The target is the protein Abitram from Apophysomyces, and the sequence used here may cover only one domain of it. The binding site combines strands, helices and adjoining loops, with aromatic and aliphatic side chains interspersed among polar and charged ones. The binder is a 68-residue, three-helix minibinder that meets this surface mainly through its second helix.

Target sequence: MTSHEHDYDLVNAKEITKDWDNNPAAFLPRYYTMYHHQQDPIYVRQSPSKVCVVGLLPNHAILEDASSKSEIKVTQKVACGAKVQPNTVICELMAGDQVYPIKAAMHGKLLEVNPRISELLYTRPLDNGFIAVIMSRWEDPETQLKDFIKQ

Starting binder: SSSEAKKLLKKAKAALKEVRSQISPTDPKEFFLFDVKGDIVRAEELIDDDSDIDKAIKILKDVLKILQ

The predicted pose of the binder on its target:
Amino acid sequence: MTSHEHDYDLVNAKEITKDWDNNPAAFLPRYYTMYHHQQDPIYVRQSPSKVCVVGLLPNHAILEDASSKSEIKVTQKVACGAKVQPNTVICELMAGDQVYPIKAAMHGKLLEVNPRISELLYTRPLDNGFIAVIMSRWEDPETQLKDFIKQ
Amino acid sequence: SSSEAKKLLKKAKAALKEVRSQISPTDPKEFFLFDVKGDIVRAEELIDDDSDIDKAIKILKDVLKILQ
């Protein structure tokens, strides 16, 4: 069982990040693995240590249907450090009169809700405009992310 | 020892906070640092559960090396 093993080292970390300042999209796939949910318009980027960055795909209603792109207000519904289940609403995004509950979509521990959602979600949904960081409870991505498809 | 592990945990948490405070919010290093945060939380669980203190110490020492 490799559930708590970390596979980075100091030399590898420096090499991985040396070019990220110029083009983060070119190097994110080398460190994270992208998964898309089979039904919901969400993604998970999973790190080698099984930390999951959860975000919204461009066809999510808040991104696709909003013609005026109203200011987003974020209400966090789960404290950092708390356990979550797939149906746990971790935060709500309010854009105008519309409220979008965001579910964890996996089992794990909530590490953080992006404090920059209101600033970055519309313009950078696939990277810095992510929603949350969740530490996975299981080491096997086929079990943890069974409702997702690896990209 | 458990006392050593708790000391390292506190030090690692402080180091991560300091490193994150000094980089741009859009710096791609944030994505790497989420992985480091995960390791700190895993070490914390090992300490809190009193399960494998030596493993927690090893994780935290490696984290501190990465964070300088």

All structures and outcomes below are computed predictions, not measurements. Every mutation is in the binder, and each variant is built from and compared with the reference, the best design up to that point.

## Variant 1: Phe31 to Leu

Mutating Phe31 to Leu weakens the modelled interaction. In the starting design, this helix 2 residue lies among target Leu28, Tyr32, Val53, Asp127, Asn128 and Phe130, and makes a backbone hydrogen bond to target Tyr32. Leucine keeps that bond and most of these neighbours but no longer reaches Val53 or Asn128. A smaller, non-aromatic side chain probably fills the space less well.

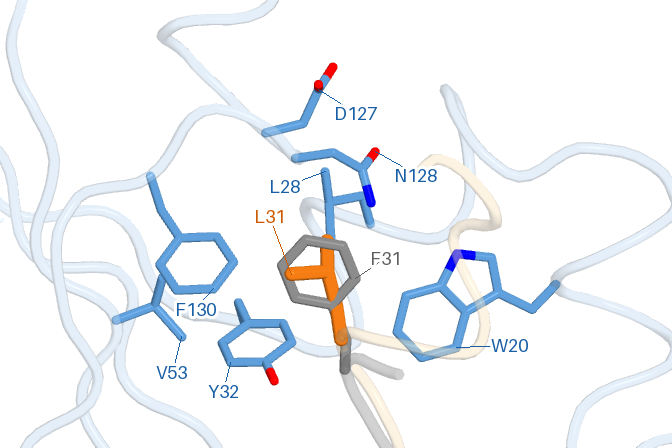
Phe31 to Leu, with the old side chain in gray, the new one in orange and target residues, including Leu28, Tyr32, Val53 and Phe130, in blue. Throughout, dashed lines are the polar contacts of just the one model drawn; a bond that most other predictions lack is treated as absent in the text.

## Variant 2: Phe31 to Asp

The variant with Phe31 changed to Asp comes out behind in the prediction. Aspartate forms a salt bridge with target Arg45, but of the original partners it retains only target Tyr32. The new charge pair apparently does not make up for the broad surface that the ring covered.

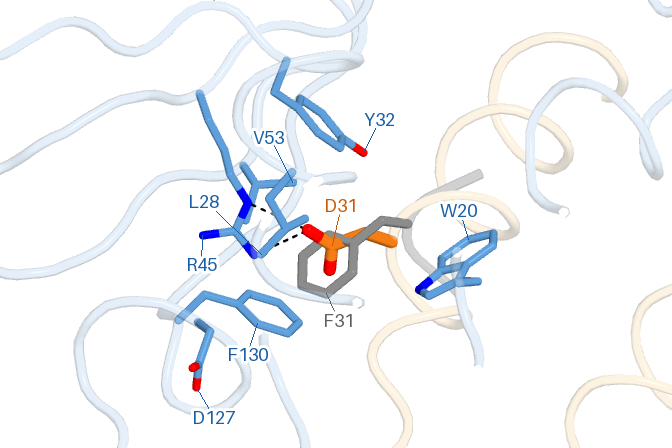
Phe31 to Asp, shown with target residues including Leu28, Tyr32, Arg45 and Phe130.

## Variant 3: Lys37 to His, Leu46 to Lys

With Lys37 changed to His and Leu46 to Lys, both in helix 2, the modelled interaction gets stronger. His37 still rests against target Leu111 but gives up the lysine's hydrogen bond to that residue's backbone and its salt bridge with target Glu112. Position 46 has no lasting contact with the target in either form.

Elsewhere, binder Phe32 reaches target Lys14, and the hydrogen bond to target Tyr8 passes from binder Asp39 to Asp35. The contacts at the mutated positions do not explain the gain, and neither mutation can be credited alone. Both are carried forward in the new reference.

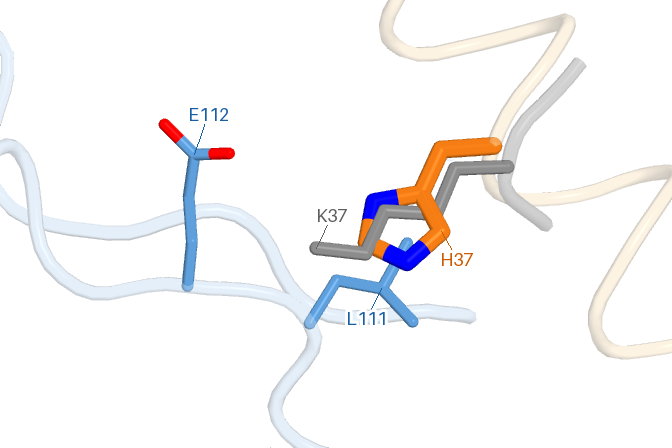
Lys37 to His, shown with target Leu111 and Glu112.

## Variant 4: Ile66 to Glu

Changing Ile66 to Glu gives a weaker predicted interaction. Near the end of helix 3, the isoleucine lies against target Leu10, Val11 and Lys14, with a backbone hydrogen bond to Lys14. Glutamate touches only Leu10, and binder Phe32 also loses contact with target Leu10 and Lys14. This largely nonpolar face of a target helix seems to suit a branched hydrocarbon better than a carboxylate.

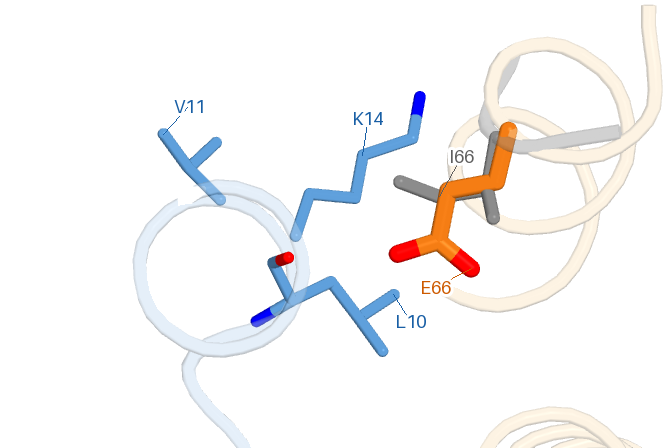
Ile66 to Glu, shown with target Leu10, Val11 and Lys14.

## Variant 5: Phe31 to Val, Ile66 to Tyr

Combining Phe31 to Val with Ile66 to Tyr puts the variant far behind in the prediction. Val31 touches target Trp20, Phe27 and Tyr32 but loses the ring's other partners and the backbone hydrogen bond. Tyr66 meets target Tyr8 and Leu10, leaving Val11 and Lys14, and the binder shifts on the target. Both side chains remain hydrophobic, which suggests that shape matters too, although their effects cannot be separated.

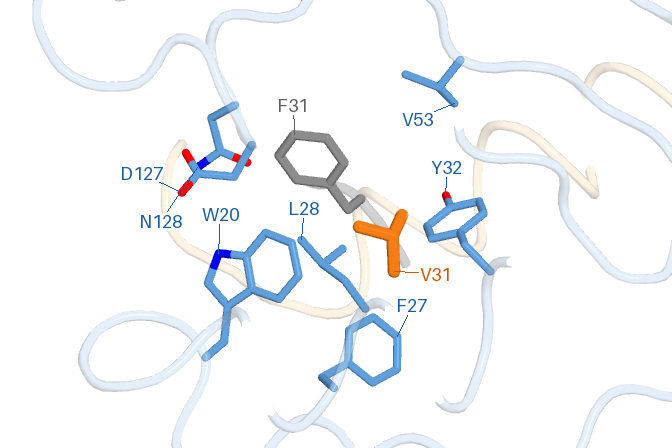
Phe31 to Val, shown with target residues including Trp20, Phe27, Leu28 and Tyr32.

## Variant 6: Asp35 to Lys

The modelled interaction becomes much weaker when Asp35 is mutated to Lys. From the middle of helix 2, the aspartate hydrogen-bonds to target Tyr8, Tyr31, Ser47 and Ser49. Lysine brushes Tyr8 and Ser49 but makes none of these bonds, and binder Phe31 and Phe32 lose contacts as well. The cluster of hydroxyl groups appears to need a compact hydrogen-bond acceptor, which a long, positively charged donor cannot replace.

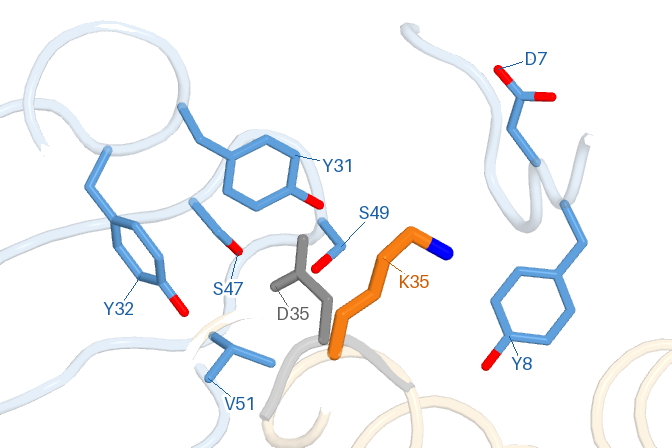
Asp35 to Lys, shown with target residues including Tyr8, Tyr31, Ser47 and Ser49.

## Variant 7: Phe31 to Lys, Phe32 to Arg

Replacing Phe31 with Lys and Phe32 with Arg greatly weakens the predicted interaction. Lys31 hydrogen-bonds to target Asn128 and touches Trp20 and Leu28, but most of the ring's packing is gone. Binder Phe32 had been seated among target Leu10, Ala13, Lys14, Trp20 and Tyr31, whereas arginine meets only Ala13 and Thr17. Trading adjacent aromatic rings for flexible, charged chains probably leaves this hydrophobic surface poorly covered, though the share of each mutation is unknown.

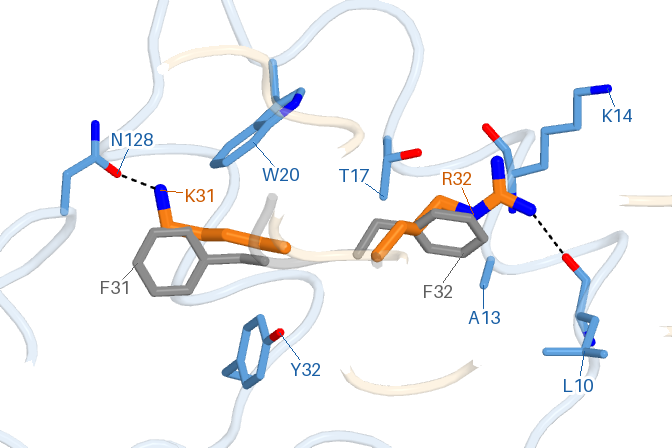
Phe31 to Lys and Phe32 to Arg, shown with target residues including Leu10, Ala13, Thr17, Trp20 and Asn128.

## Variant 8: Phe31 to Lys, Ile66 to Glu

Phe31 to Lys together with Ile66 to Glu comes out far behind in the prediction. Lys31 again hydrogen-bonds to target Asn128 and keeps the backbone bond to target Tyr32, but its packing shrinks to Phe27. Glu66 retains only target Leu10. The deficit exceeds that of Ile66 to Glu alone, which suggests that the lysine adds a cost of its own.

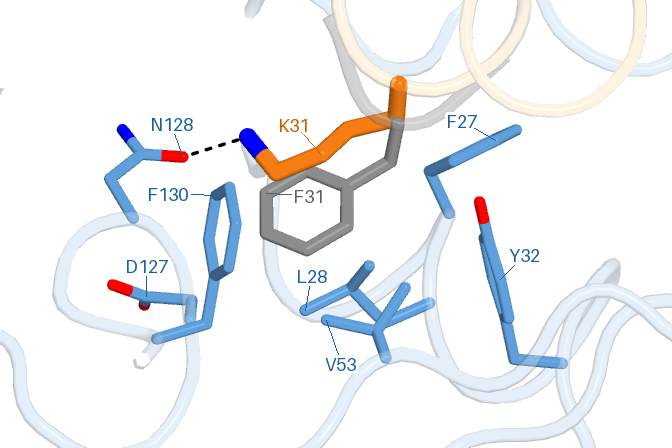
Phe31 to Lys, shown with target residues including Phe27, Tyr32, Asn128 and Phe130.

## Variant 9: Phe31 to Ile, Glu45 to Asp

When Phe31 becomes Ile and Glu45 becomes Asp, the modelled interaction is much weaker. Like valine, Ile31 touches only target Trp20, Phe27 and Tyr32 and lacks the backbone hydrogen bond. Asp45, late in helix 2, preserves the glutamate's salt bridge with target Lys109. The contacts point to position 31, where a β-branched side chain may fit poorly, but neither mutation is tested alone.

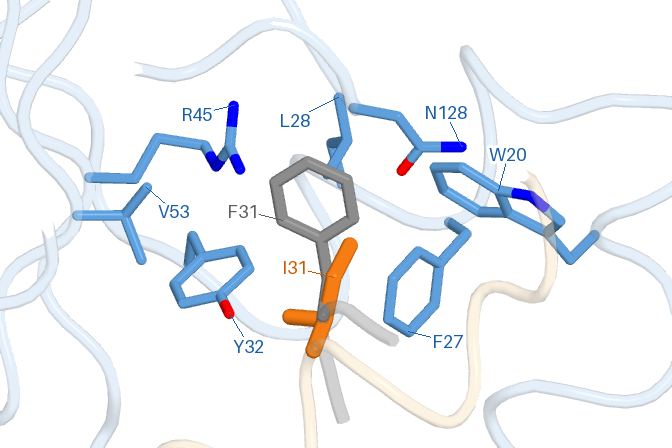
Phe31 to Ile, shown with target residues including Trp20, Phe27, Tyr32 and Val53.

## Variant 10: Phe31 to Arg

Mutating Phe31 to Arg leaves the variant behind the reference in the prediction. Arginine lies against target Trp20 and Tyr32 and hydrogen-bonds to Asn128 and the backbone of Asp127. It gives up target Phe27, Leu28, Val53 and Phe130. As with aspartate, new polar bonds seem insufficient to repay the lost nonpolar contact.

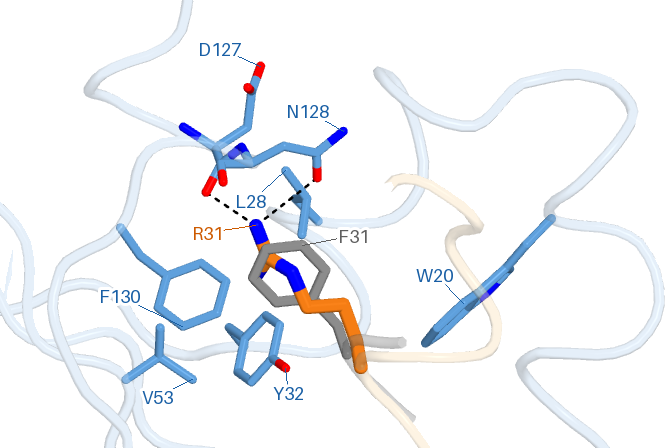
Phe31 to Arg, shown with target residues including Trp20, Tyr32, Asp127 and Asn128.

## Variant 11: Phe34 to Arg, Asp39 to Asn

The pairing of Phe34 to Arg with Asp39 to Asn weakens the modelled interaction. Phe34, a helical turn beyond Phe31, covers target Val53, Phe130 and Val133. Arginine loses Val53 but adds a salt bridge with target Glu112. Asp39 only grazes the target, while Asn39 touches Leu10 and hydrogen-bonds to Ser49. Placing a charge against a hydrophobic patch may outweigh these gains, but the contacts do not settle which mutation is responsible.

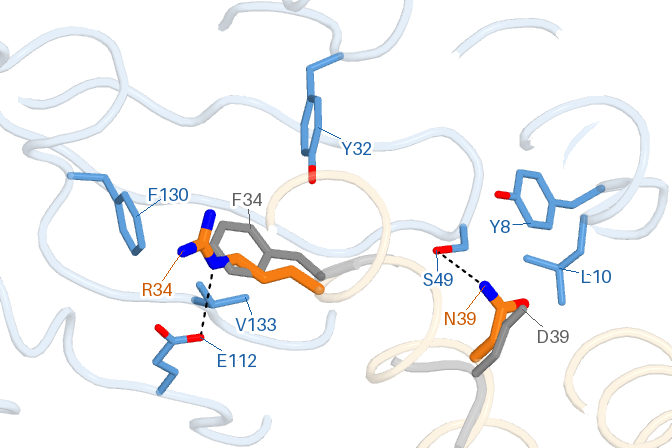
Phe34 to Arg and Asp39 to Asn, shown with target residues including Leu10, Ser49, Glu112, Phe130 and Val133.

## Variant 12: Asp35 to Gly, Val41 to Thr

With Asp35 mutated to Gly and Val41 to Thr, the variant falls far behind in the prediction. Glycine has no side chain to offer the hydroxyl cluster and makes only backbone hydrogen bonds, to target Tyr31 and Tyr32. Thr41 keeps the valine's contacts with target Leu111 and Met135. The binder also changes position, and its Arg20 loses a salt bridge with target Glu112. Given the result with Lys35, removal of the carboxylate is the likelier cause, and glycine may also loosen the helix.

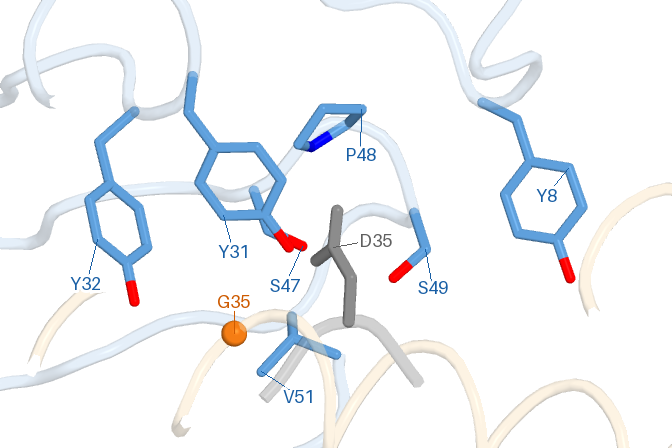
Asp35 to Gly, shown with target residues including Tyr8, Tyr31, Tyr32, Ser47 and Ser49.

## Variant 13: Arg42 to Tyr, Ile66 to Glu

Arg42 to Tyr, combined with Ile66 to Glu, makes the predicted interaction much weaker. Arg42, in helix 2, hydrogen-bonds to the backbone of target Ser49 and lies along Met135. Tyrosine loses the bond and makes only marginal contact with Met135, while Glu66 trades the isoleucine's partners for target Tyr8. The drop is larger than with Glu66 alone, so the arginine's reach and hydrogen-bond donors probably contribute.

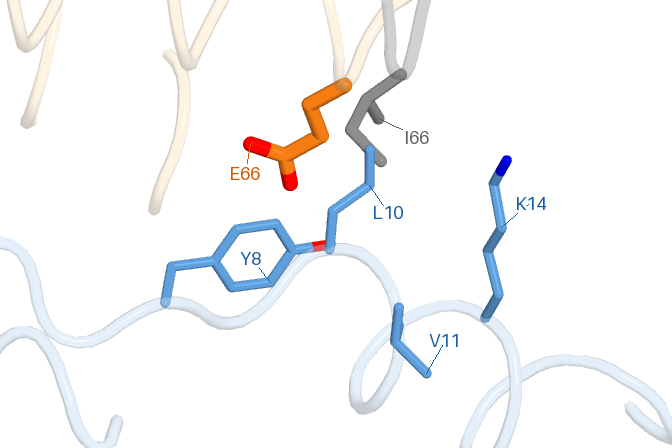
Ile66 to Glu, shown with target Tyr8, Leu10, Val11 and Lys14.

## Variant 14: Arg42 to Glu, Lys65 to His

The modelled interaction gets weaker with Arg42 changed to Glu and Lys65 to His. Glu42 holds no persistent contact with the target, losing both Ser49 and Met135, and binder Asp35 lets go of target Tyr8. Position 65, in helix 3, does not engage the target before or after. The loss therefore plausibly arises at position 42, although the mutations are only tested together.

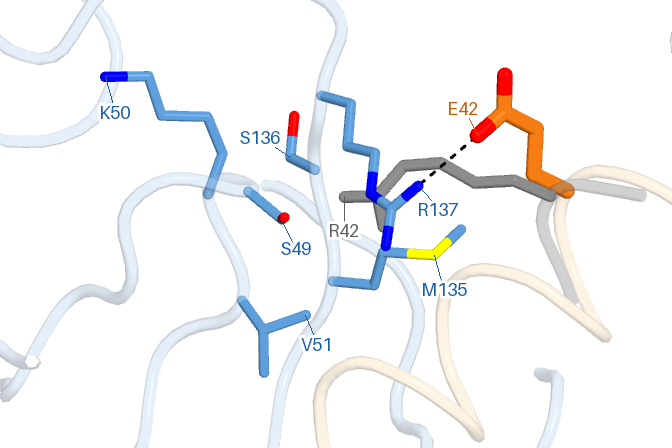
Arg42 to Glu, shown with target residues including Ser49, Lys50 and Met135.

## Variant 15: Asp39 to Glu

Mutating Asp39 to Glu makes the modelled interaction much stronger. The aspartate, a turn beyond Asp35, only skims target Tyr8, Leu10 and Ser49. Glutamate hydrogen-bonds to target His6 and Ser49 and lies against His6 and Tyr8, and binder Arg42 gains its own hydrogen bond to His6. Since the charge is unchanged, the benefit probably comes from the extra methylene, which brings the carboxylate within reach of these partners. Glu39 is carried forward in the new reference.

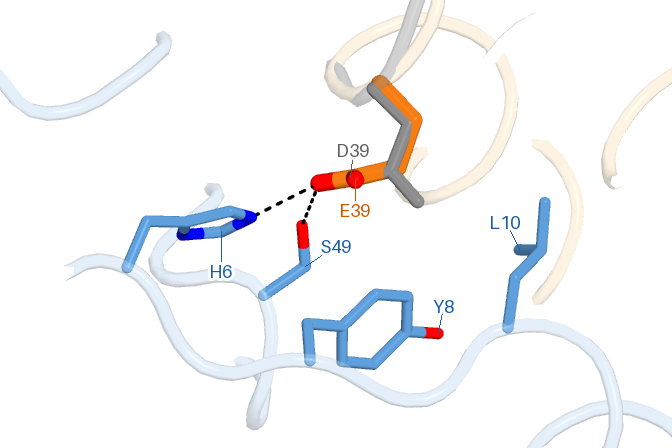
Asp39 to Glu, shown with target His6, Tyr8, Leu10 and Ser49.

## Variant 16: Phe34 to Pro

The variant carrying Phe34 to Pro comes out behind in the prediction. Proline keeps target Val53 and Val133 but does not extend to Glu112 or Phe130, and binder Phe31 loses its packing against target Tyr32 and Asp127. The small ring covers less of the patch, and the absence of a backbone NH may distort helix 2.

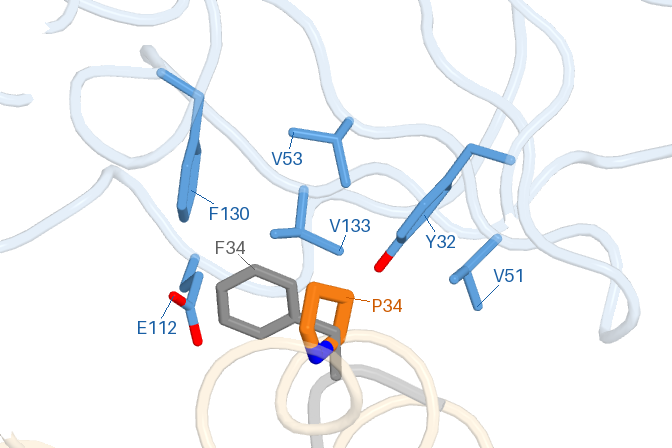
Phe34 to Pro, shown with target residues including Val53, Glu112, Phe130 and Val133.

## Final design

The best design overall is variant 15, which carries Lys37 to His, Asp39 to Glu and Leu46 to Lys. It comes out far ahead of the starting design in the prediction, and its interface is modelled with confidence.

Final binder: SSSEAKKLLKKAKAALKEVRSQISPTDPKEFFLFDVHGEIVRAEEKIDDDSDIDKAIKILKDVLKILQ

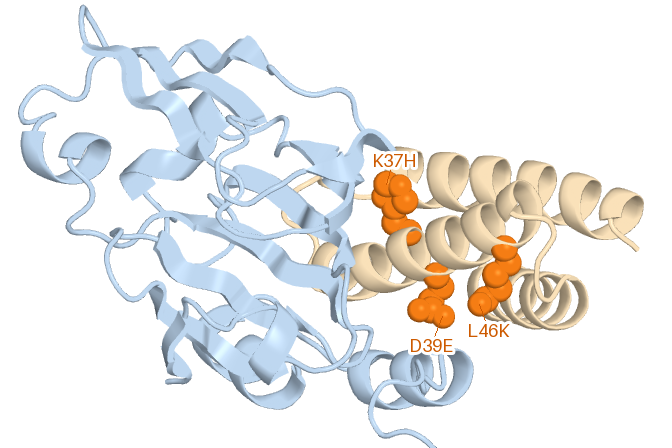
The whole final complex, with the target in pale blue, the binder in pale orange and the side chains that differ from the start as orange spheres.

## What the target favors

The predictions favor a binder whose second helix presents aromatic rings next to a precisely placed polar group of residues. Phenylalanine is preferred at binder position 31, among target Trp20, Phe27, Leu28 and Tyr32, where no aliphatic or charged replacement tried matches it. Phe34 over target Val53, Phe130 and Val133 is also favored, as is Phe32 against target Leu10, Ala13 and Lys14, though Phe32 is changed only in combination. From helix 3, Ile66 supplies a branched nonpolar side chain for target Leu10 and Val11.

On the polar side, the predictions favor carboxylates of the appropriate length: aspartate at binder position 35 for the target's tyrosine and serine hydroxyls, and glutamate at 39 to reach target His6 and Ser49. Arginine appears to suit position 42, where in the final design it bonds to target His6 and the Ser49 backbone and pairs with Glu139. His37 and Lys46 are supported only as a pair.

The changes to avoid, by these predictions, are shrinking the aromatic side chains, placing charges on the hydrophobic patches, removing the carboxylate at 35 and putting proline at 34. In these models, a new salt bridge or hydrogen bond does not compensate for giving up a well-seated ring.